Designing a nanobody against a DUF2591 domain protein

The target, a DUF2591 domain-containing protein from Gammaproteobacteria: MNVATLEGKQLDYWMYQHACGVLETKVSQAEFESGYAAGKFQFTEDKALLVDLMENYTINVQRLAGEWLASTSGHSYYADTPLVACIRLVVALTFGNTVKED

The starting nanobody (VHH): ELQLVESGGGLVQAGGSLTVSCAASGSLLSYRSLGWSRQAPGKERELVAEILGRGYKIYADTVKGRFTISRDNAKNTLYLQMNSLKPEDTAMYYCAAAKGYAVDVSEYEYWGQGTQVTVSG

Computed backbone of the complex, before any changes:
């Protein structure tokens, strides 16, 4: 799947994988969904996270052509919100431009 | 192997603040999931705050905006700063750690003995 198309729960799943910092072992989507149903791991709904991401990854955010662009050091991602653009960018910095589900 | 010892609990008036601490016998950097849970009388143990391997923090809705989890890796200590305390926050507070991913309480491997927080008023 292209990271540029990830949104909602799917994007939250890959953000959780990044946040845990373990690349060698993935949390299964079924295990993630259990915690998610309990109201956890909703990074794409956590507006306070935006400033933390911009600072930690030196991300520039700008409004372009009705969308939001998040960029750092030659990498960039668009989305309908600044937060989703930053999360897509951070996921791609960790896993590349494409990810594979279980 | 890993030992976790909580401290800093006590009696506090509603609206007050309290910080509880968790001293670890080893490096917290070895654990991908660190967290605080609580158990009120007659209730099941629930996670209230977690900090993930890259430093991201997750809070239960009931404490979001009032509680802050943090860690000091040099001191091998995990903290929970609790502000705007309510009587409903009265519980035994437990520190927990897991080497792998922990999405709920059952996946935490190491637990302390707990510290009591009692909110009056």
């Amino acid at each position: 799947m292209n990271v540029a198309t990830l949104e909602g729960k799917q994007l939250d799943y890959w953000m959780y994988q990044h946040a845990c910092g373990v690349l060698e072992t993935k949390v299964s989507q079924a295990e993630f969904e259990s915690g998610y149903a309990a109201g956890k791991f909703q990074f794409t709904e956590d507006k306070a996270l935006l400033v933390d991401l911009m600072e930690n990854y030196t991300i520039n955010v700008q409004r372009l052509a009705g969308e939001w662009l998040a960029s750092t050091s030659g990498h960039s991602y668009y989305a309908d919100t600044p937060l989703v653009a930053c999360i897509r960018l951070v996921v791609a910095l960790t896993f590349g431009n494409t990810v594979k589900e279980d | 192997e890993l030992q976790l010892v909580e401290s800093g609990g006590g009696l506090v008036q509603a609206g007050g603040s309290l910080t509880v601490s968790c001293a670890a016998s080893g490096s917290l950097l070895s654990y991908r999931s660190l967290g605080w849970s609580r158990q009120a009388p007659g209730k099941e143990r629930e996670l209230v705050a977690e900090i993930l391997g890259r430093g991201y923090k997750i809070y239960a809705d009931t404490v979001k905006g009032r509680f802050t989890i943090s860690r000091d890796n040099a001191k091998n200590t995990l903290y929970l700063q609790m502000n705007s305390l309510k009587p409903e926050d009265t519980a035994m507070y437990y520190c927990a750690a897991a080497k792998g991913y922990a999405v709920d309480v059952s996946e935490y491997e190491y637990w302390g003995q707990g510290t009591q927080v009692t909110v009056s008023g």

Residues are numbered sequentially along each chain, not by an antibody scheme. The site includes the target's helical stretch from Met15 to Cys20, the following loop through Val27, the loop residues Lys40 and Phe41, and helical residues such as Glu31, Leu49 and Leu53. The nanobody meets it mainly through CDR2 and CDR3.

All structures and binding effects described here are computational predictions, and none has been measured. Each step makes one or more substitutions in the parent, meaning the best nanobody design so far.

Step 1. Arg32Tyr replaces a CDR1 arginine that rests against target Val22. The substitution is disfavored by the calculation, and the starting design remains the parent. Tyr32 finds no steady partner on the target, perhaps because a rigid ring cannot follow the path of arginine's flexible chain.

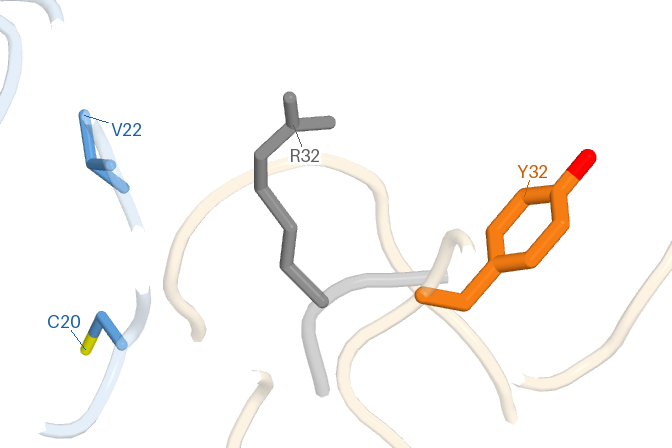
Arg32Tyr near target Cys20 and Val22, with the old side chain in gray, the new one in orange and target residues in blue. Only one of the repeated predictions is pictured each time, with dashes for its possible hydrogen bonds; only those that persist from model to model count as bonds in the text.

Step 2. Arg32Phe puts a ring without a hydroxyl in place of the same arginine beside target Val22. It underperforms in silico and is dropped. Phe32 makes no lasting contact, and although binder Tyr101 gains packing and a hydrogen bond with target Glu31, binder Leu52 loses target Cys20. Since both aromatics fall short, the hydroxyl is unlikely to explain step 1.

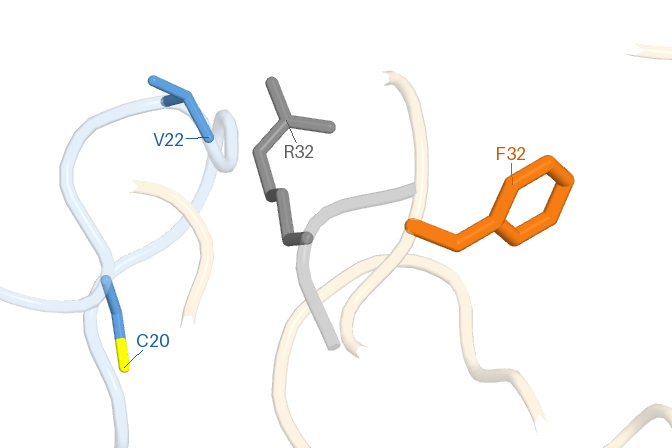
Arg32Phe with target Cys20 and Val22.

Step 3. Tyr56Val shrinks a CDR2 residue that lies against target Met15, His18, Ala19, Leu49 and Leu53 and hydrogen-bonds to His18. The modelled interaction gets much weaker, so Tyr56 stays. The variant cannot be placed reliably on the target. A short, branched valine probably cannot cover the broad, mostly nonpolar patch that the ring spans.

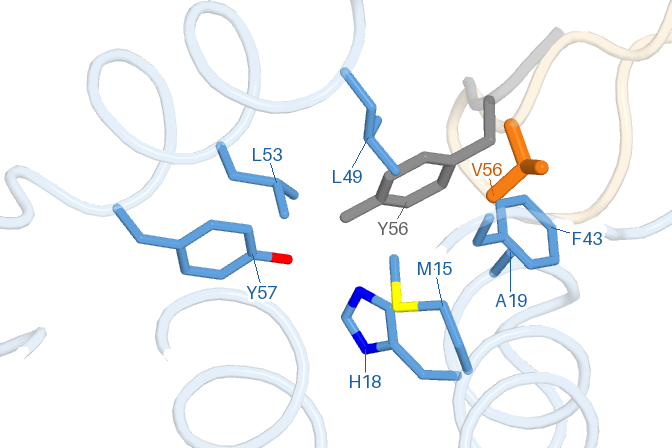
Tyr56Val laid onto the parent's pose, among target residues including Met15, His18, Leu49 and Leu53.

Step 4. Leu52Lys/Gly53Leu alters neighboring CDR2 residues. Leu52 nestles against target Tyr16, Ala19 and Cys20, while Gly53 only grazes Ala19 and Cys20. The calculation strongly disfavors the pair, which is discarded. No trustworthy binding arrangement emerges. Pushing a charged lysine into a nonpolar contact is a plausible cause, but its effect cannot be separated from that of the bulk added at 53.

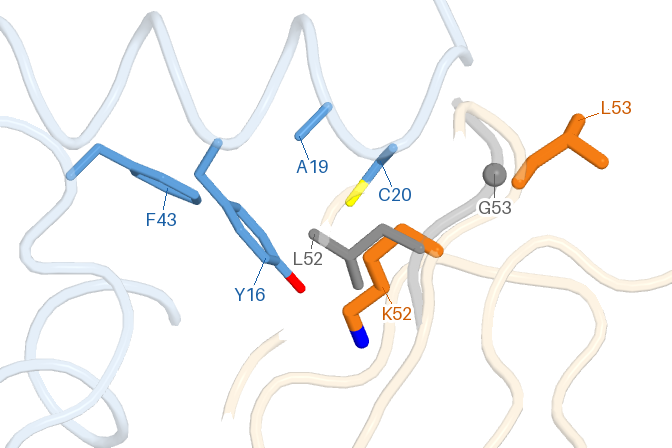
Leu52Lys/Gly53Leu overlaid on the parent's pose, with target Tyr16, Ala19, Cys20 and Phe43.

Step 5. Glu50Asp shortens the CDR2 side chain that forms a salt bridge with target Lys40. This variant underperforms by a wide margin in silico, and Glu50 is retained. Its position on the target becomes uncertain. Aspartate keeps the charge and lacks only a methylene group, so the salt bridge likely depends on glutamate's reach. A chemically conservative substitution can still be a large geometric change.

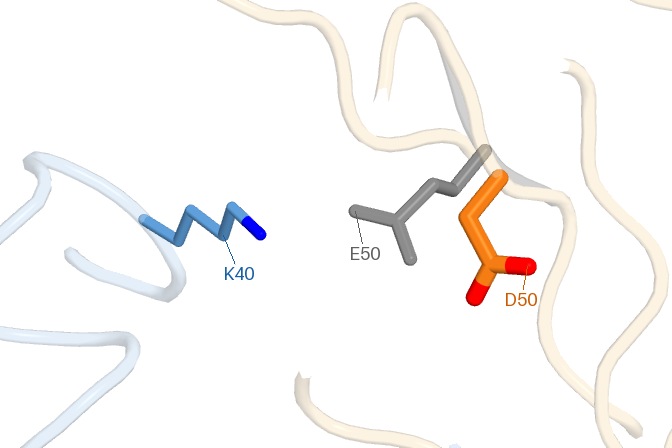
Glu50Asp with target Lys40.

Step 6. Gly53Arg/Lys57Thr changes the glycine that brushes target Ala19 and Cys20, along with a CDR2 lysine that has no steady target contact. The result is a far weaker modelled interaction, and the parent stands. The variant has no dependable placement. Neither old residue contributes much direct contact, so the contacts do not explain the loss, and neither substitution can be singled out.

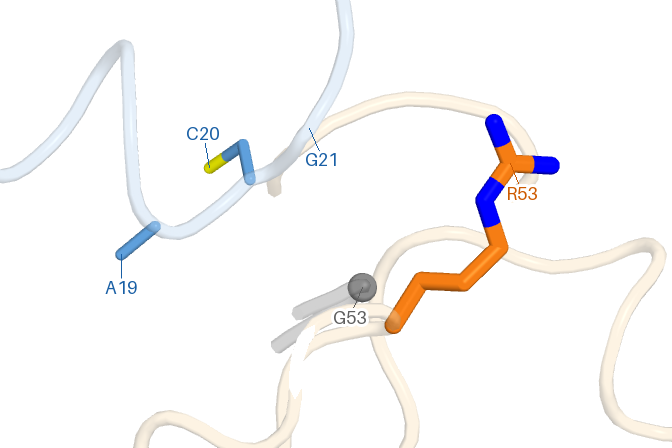
Gly53Arg laid onto the parent's pose, beside target Ala19, Cys20 and Gly21.

Step 7. Arg54His/Tyr56Phe changes two CDR2 residues around target His18. Arg54 lies along His18, Ala19 and Gly21, hydrogen-bonds to the His18 backbone, and pairs its own backbone with that of Ala19. Tyr56 covers the patch around Met15 and Leu49 and also bonds to His18. The combination is heavily disfavored by the calculation and is set aside. No convincing complex is predicted. Histidine lacks arginine's reach and phenylalanine lacks the hydroxyl, so either or both may undo the polar contacts with His18.

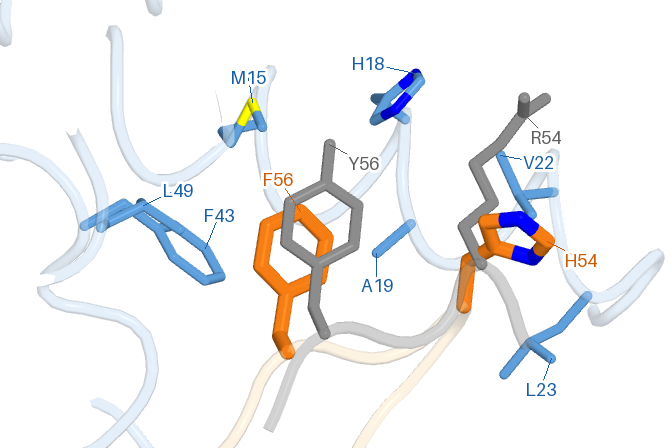
Arg54His/Tyr56Phe with target residues including Met15, His18, Ala19 and Leu49.

Step 8. Tyr56Arg puts a long, charged side chain where the ring meets target Met15, His18, Ala19, Leu49 and Leu53. The modelled interaction weakens sharply, leaving the parent unchanged. As with valine, the nanobody finds no reliable orientation. Neither a small hydrophobe nor a long hydrogen-bond donor replaces tyrosine, which suggests that the patch suits a broad, uncharged ring.

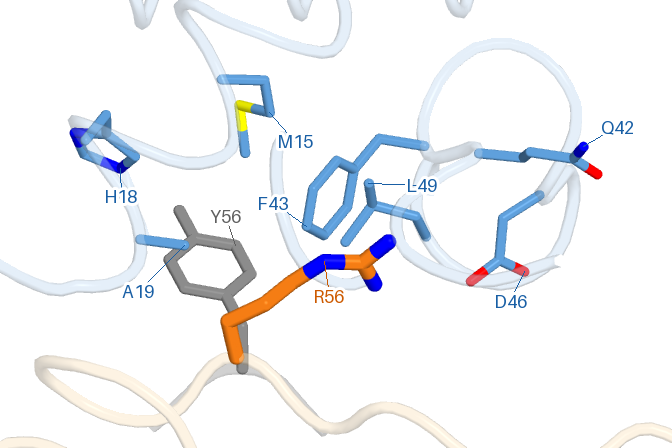
Tyr56Arg overlaid on the parent's pose, with target residues including His18, Phe43, Asp46 and Leu49.

Step 9. Arg32Tyr/Gly53Arg replaces the arginine against target Val22 and the glycine at the edge of Ala19 and Cys20. The pair underperforms in silico and is not kept. Tyr32 again lacks a steady contact, and Arg53 only skims target Ala19, Cys20, Gly21 and Leu23. Arg32Tyr is disfavored alone, so it may account for this loss. The complex survives with Arg53, hinting that Lys57Thr has a part in the result of step 6.

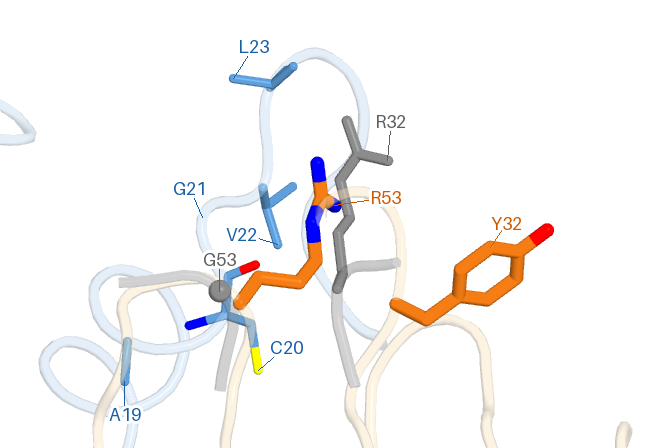
Arg32Tyr/Gly53Arg along the target stretch from Ala19 to Leu23.

Step 10. Glu50Ser/Leu52Val trims both the salt-bridge partner of target Lys40 and the leucine touching target Tyr16, Ala19 and Cys20. The calculation disfavors this strongly, and neither change is carried forward. The binding geometry is no longer well defined. Serine cannot form the salt bridge, which step 5 suggests could be enough, and valine may also underfill the leucine's space.

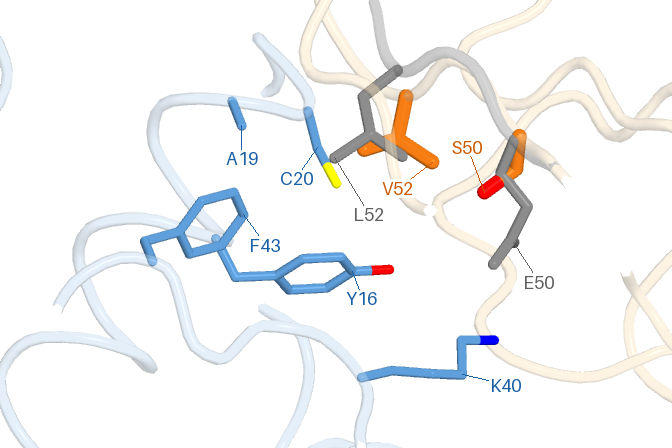
Glu50Ser/Leu52Val laid onto the parent's pose, with target Tyr16, Ala19, Cys20, Lys40 and Phe43.

Step 11. Glu107Asp shortens an acidic CDR3 residue that sits close to another acid, target Glu31. The variant is favored by the calculation and becomes the parent. Asp107 has no steady target contact in this model, and binder Arg32 loses its contact with target Val22. The likely benefit is less repulsion between negative charges. Compare step 5, where the same shortening acts on an attractive pair and has the opposite result.

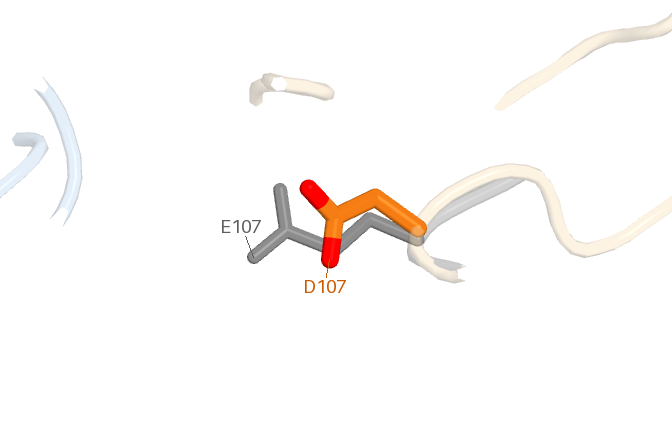
Glu107Asp, with no target residue near enough to be drawn.

Step 12. Gly53Phe, made on the Asp107 parent, adds a ring where glycine only just reaches target Ala19 and Cys20. The modelled interaction gets stronger, and Phe53 is carried forward. The ring lies against target Cys20 and Gly21, and binder Ile58 recovers the contact with target Lys40 seen in the starting design. Position 53 evidently has room for a large side chain, which probably helps by covering surface that glycine leaves open.

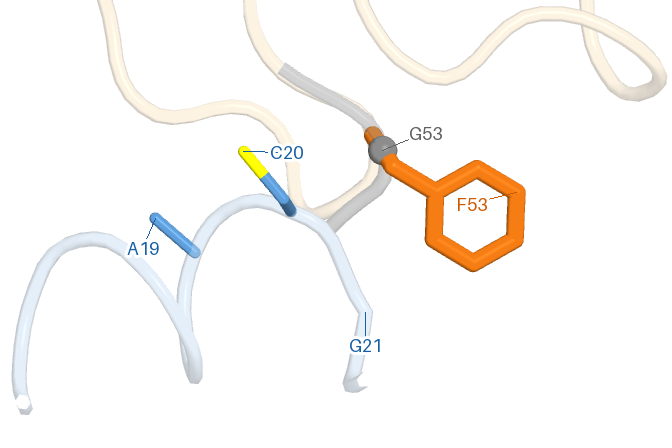
Gly53Phe beside target Ala19, Cys20 and Gly21.

Step 13. Arg54Gly/Tyr101Phe edits CDR2 and CDR3 together. Arg54 contacts target His18, Ala19 and Gly21 as before. In this parent, Tyr101 touches target Tyr16, Gln17, Cys20, Leu23, Lys26 and Val27 and hydrogen-bonds to the Thr25 backbone. In silico the variant underperforms severely, so the parent is kept. No credible placement is found. Losing the arginine side chain, loosening CDR2 with glycine and removing the tyrosine hydroxyl could each contribute.

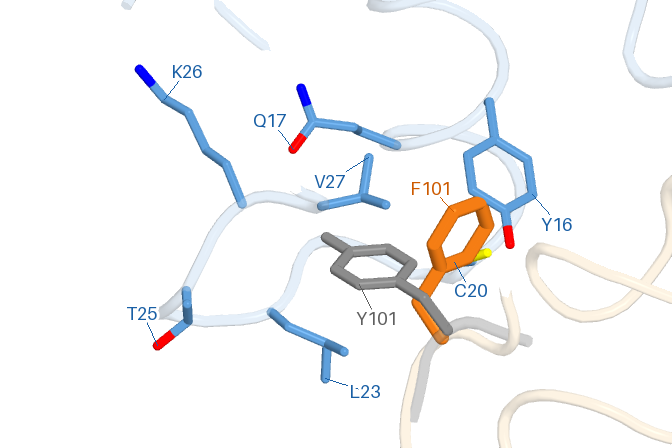
Tyr101Phe overlaid on the parent's pose, with target residues including Tyr16, Gln17, Thr25 and Val27.

Step 14. Arg32Pro replaces the CDR1 arginine, which now leans on target Leu23. The modelled interaction is essentially unchanged, and the parent keeps Arg32. Pro32 holds on to Leu23 and also touches target Cys20, while binder Phe53 gains a backbone-to-backbone hydrogen bond with target Ala19. These additions bring no clear advantage, but they suggest that position 32 needs no positive charge and that a compact residue can maintain contact.

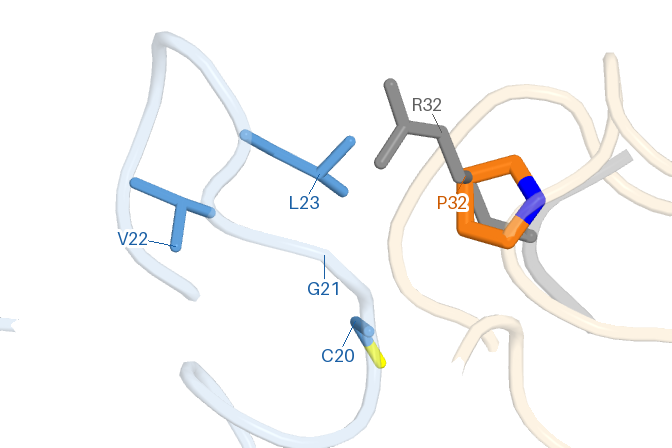
Arg32Pro with target Cys20, Gly21, Val22 and Leu23.

Step 15. Phe53Met/Tyr101Leu exchanges two rings for aliphatic side chains. Phe53 covers target Cys20 and Gly21, and Tyr101 spans from the helix at Tyr16 to the loop at Val27, bonding to the Thr25 backbone. The pair is strongly disfavored by the calculation and is dropped. Met53 preserves the contacts of Phe53, but Leu101 retains only Tyr16 and Val27. Binder Tyr56 gains a hydrogen bond to target Tyr57, whereas binder Ile58, Ala102 and Val103 lose contacts with target Lys40, Tyr16 and Glu31, respectively. The pattern points toward position 101, though no variant isolates it.

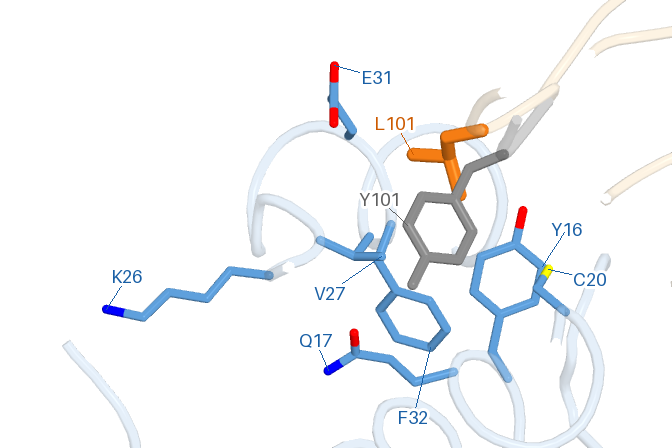
Tyr101Leu among target residues including Tyr16, Cys20, Val27 and Glu31.

Step 16. Arg32Pro/Phe53Arg replaces the arginine on target Leu23 and the ring on target Cys20 and Gly21. The variant outperforms the parent in silico, and both substitutions are kept. Pro32 stays against Leu23, while Arg53 hydrogen-bonds to the Cys20 backbone and pairs its own backbone with that of target Ala19. Binder Tyr56 gains target Phe43, and binder Tyr101 adds packing with target Thr25 and a hydrogen bond to Gln17. Arginine may suit the exposed carbonyls at the end of the target helix. Because Arg32Pro alone is neutral, the gain likely comes from Arg53, though it may depend on having Pro32 alongside.

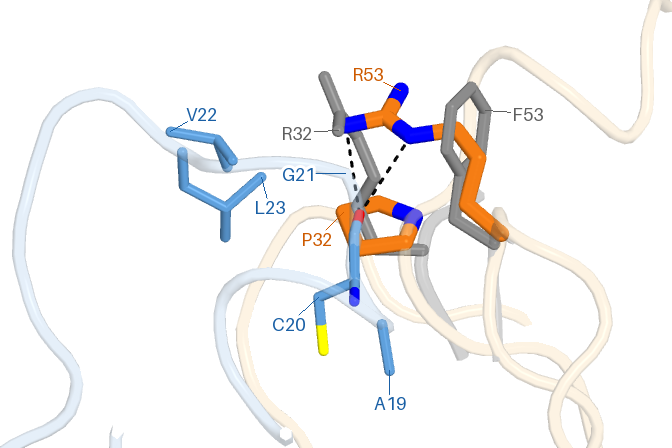
Arg32Pro/Phe53Arg along target Ala19 to Leu23.

The best design overall comes from step 16 and differs from the start by Arg32Pro/Gly53Arg/Glu107Asp. The calculation favors it over the start by a large margin, and its interface is predicted with confidence.

Its sequence: ELQLVESGGGLVQAGGSLTVSCAASGSLLSYPSLGWSRQAPGKERELVAEILRRGYKIYADTVKGRFTISRDNAKNTLYLQMNSLKPEDTAMYYCAAAKGYAVDVSDYEYWGQGTQVTVSG

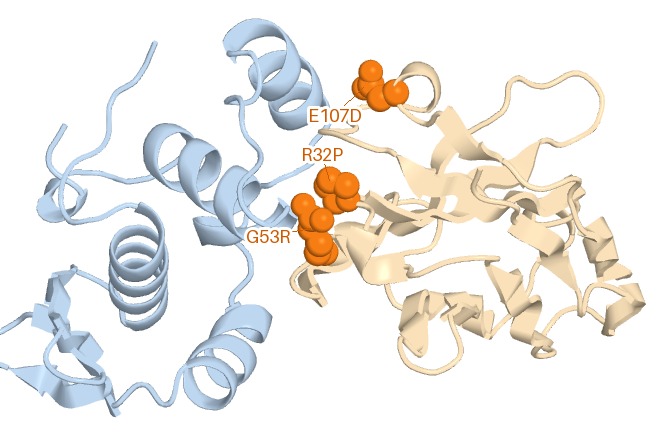
The whole final complex, with the target in pale blue, the nanobody in pale orange and the side chains that differ from the start as orange spheres.

What does this target want from a binder? The predictions favor a CDR2 with a full-length glutamate at 50 to reach target Lys40, and a tyrosine at 56 to cover the patch around target Met15, His18 and Leu49. Single substitutions support both choices. They also favor keeping a nonpolar Leu52 against the target helix, a hydrogen-bonding Arg54 at its end, and an aromatic Tyr101 between helix and loop, although that evidence comes only from paired substitutions. Binder Ile58, Ala102 and Val103 add packing or backbone hydrogen bonds, but alternatives there are untested.

The predicted gains lie around this core. Position 53 benefits from engaging the helix end near target Cys20, through phenylalanine packing or, better still in the presence of Pro32, arginine hydrogen bonding. At 107 the shorter aspartate is favored, even though it still lies near target Glu31 in the final model. The predictions argue against tyrosine or phenylalanine at 32, a shorter side chain at 50, valine or arginine at 56, and combinations that strip hydrogen-bonding groups or broad packing surfaces from the core.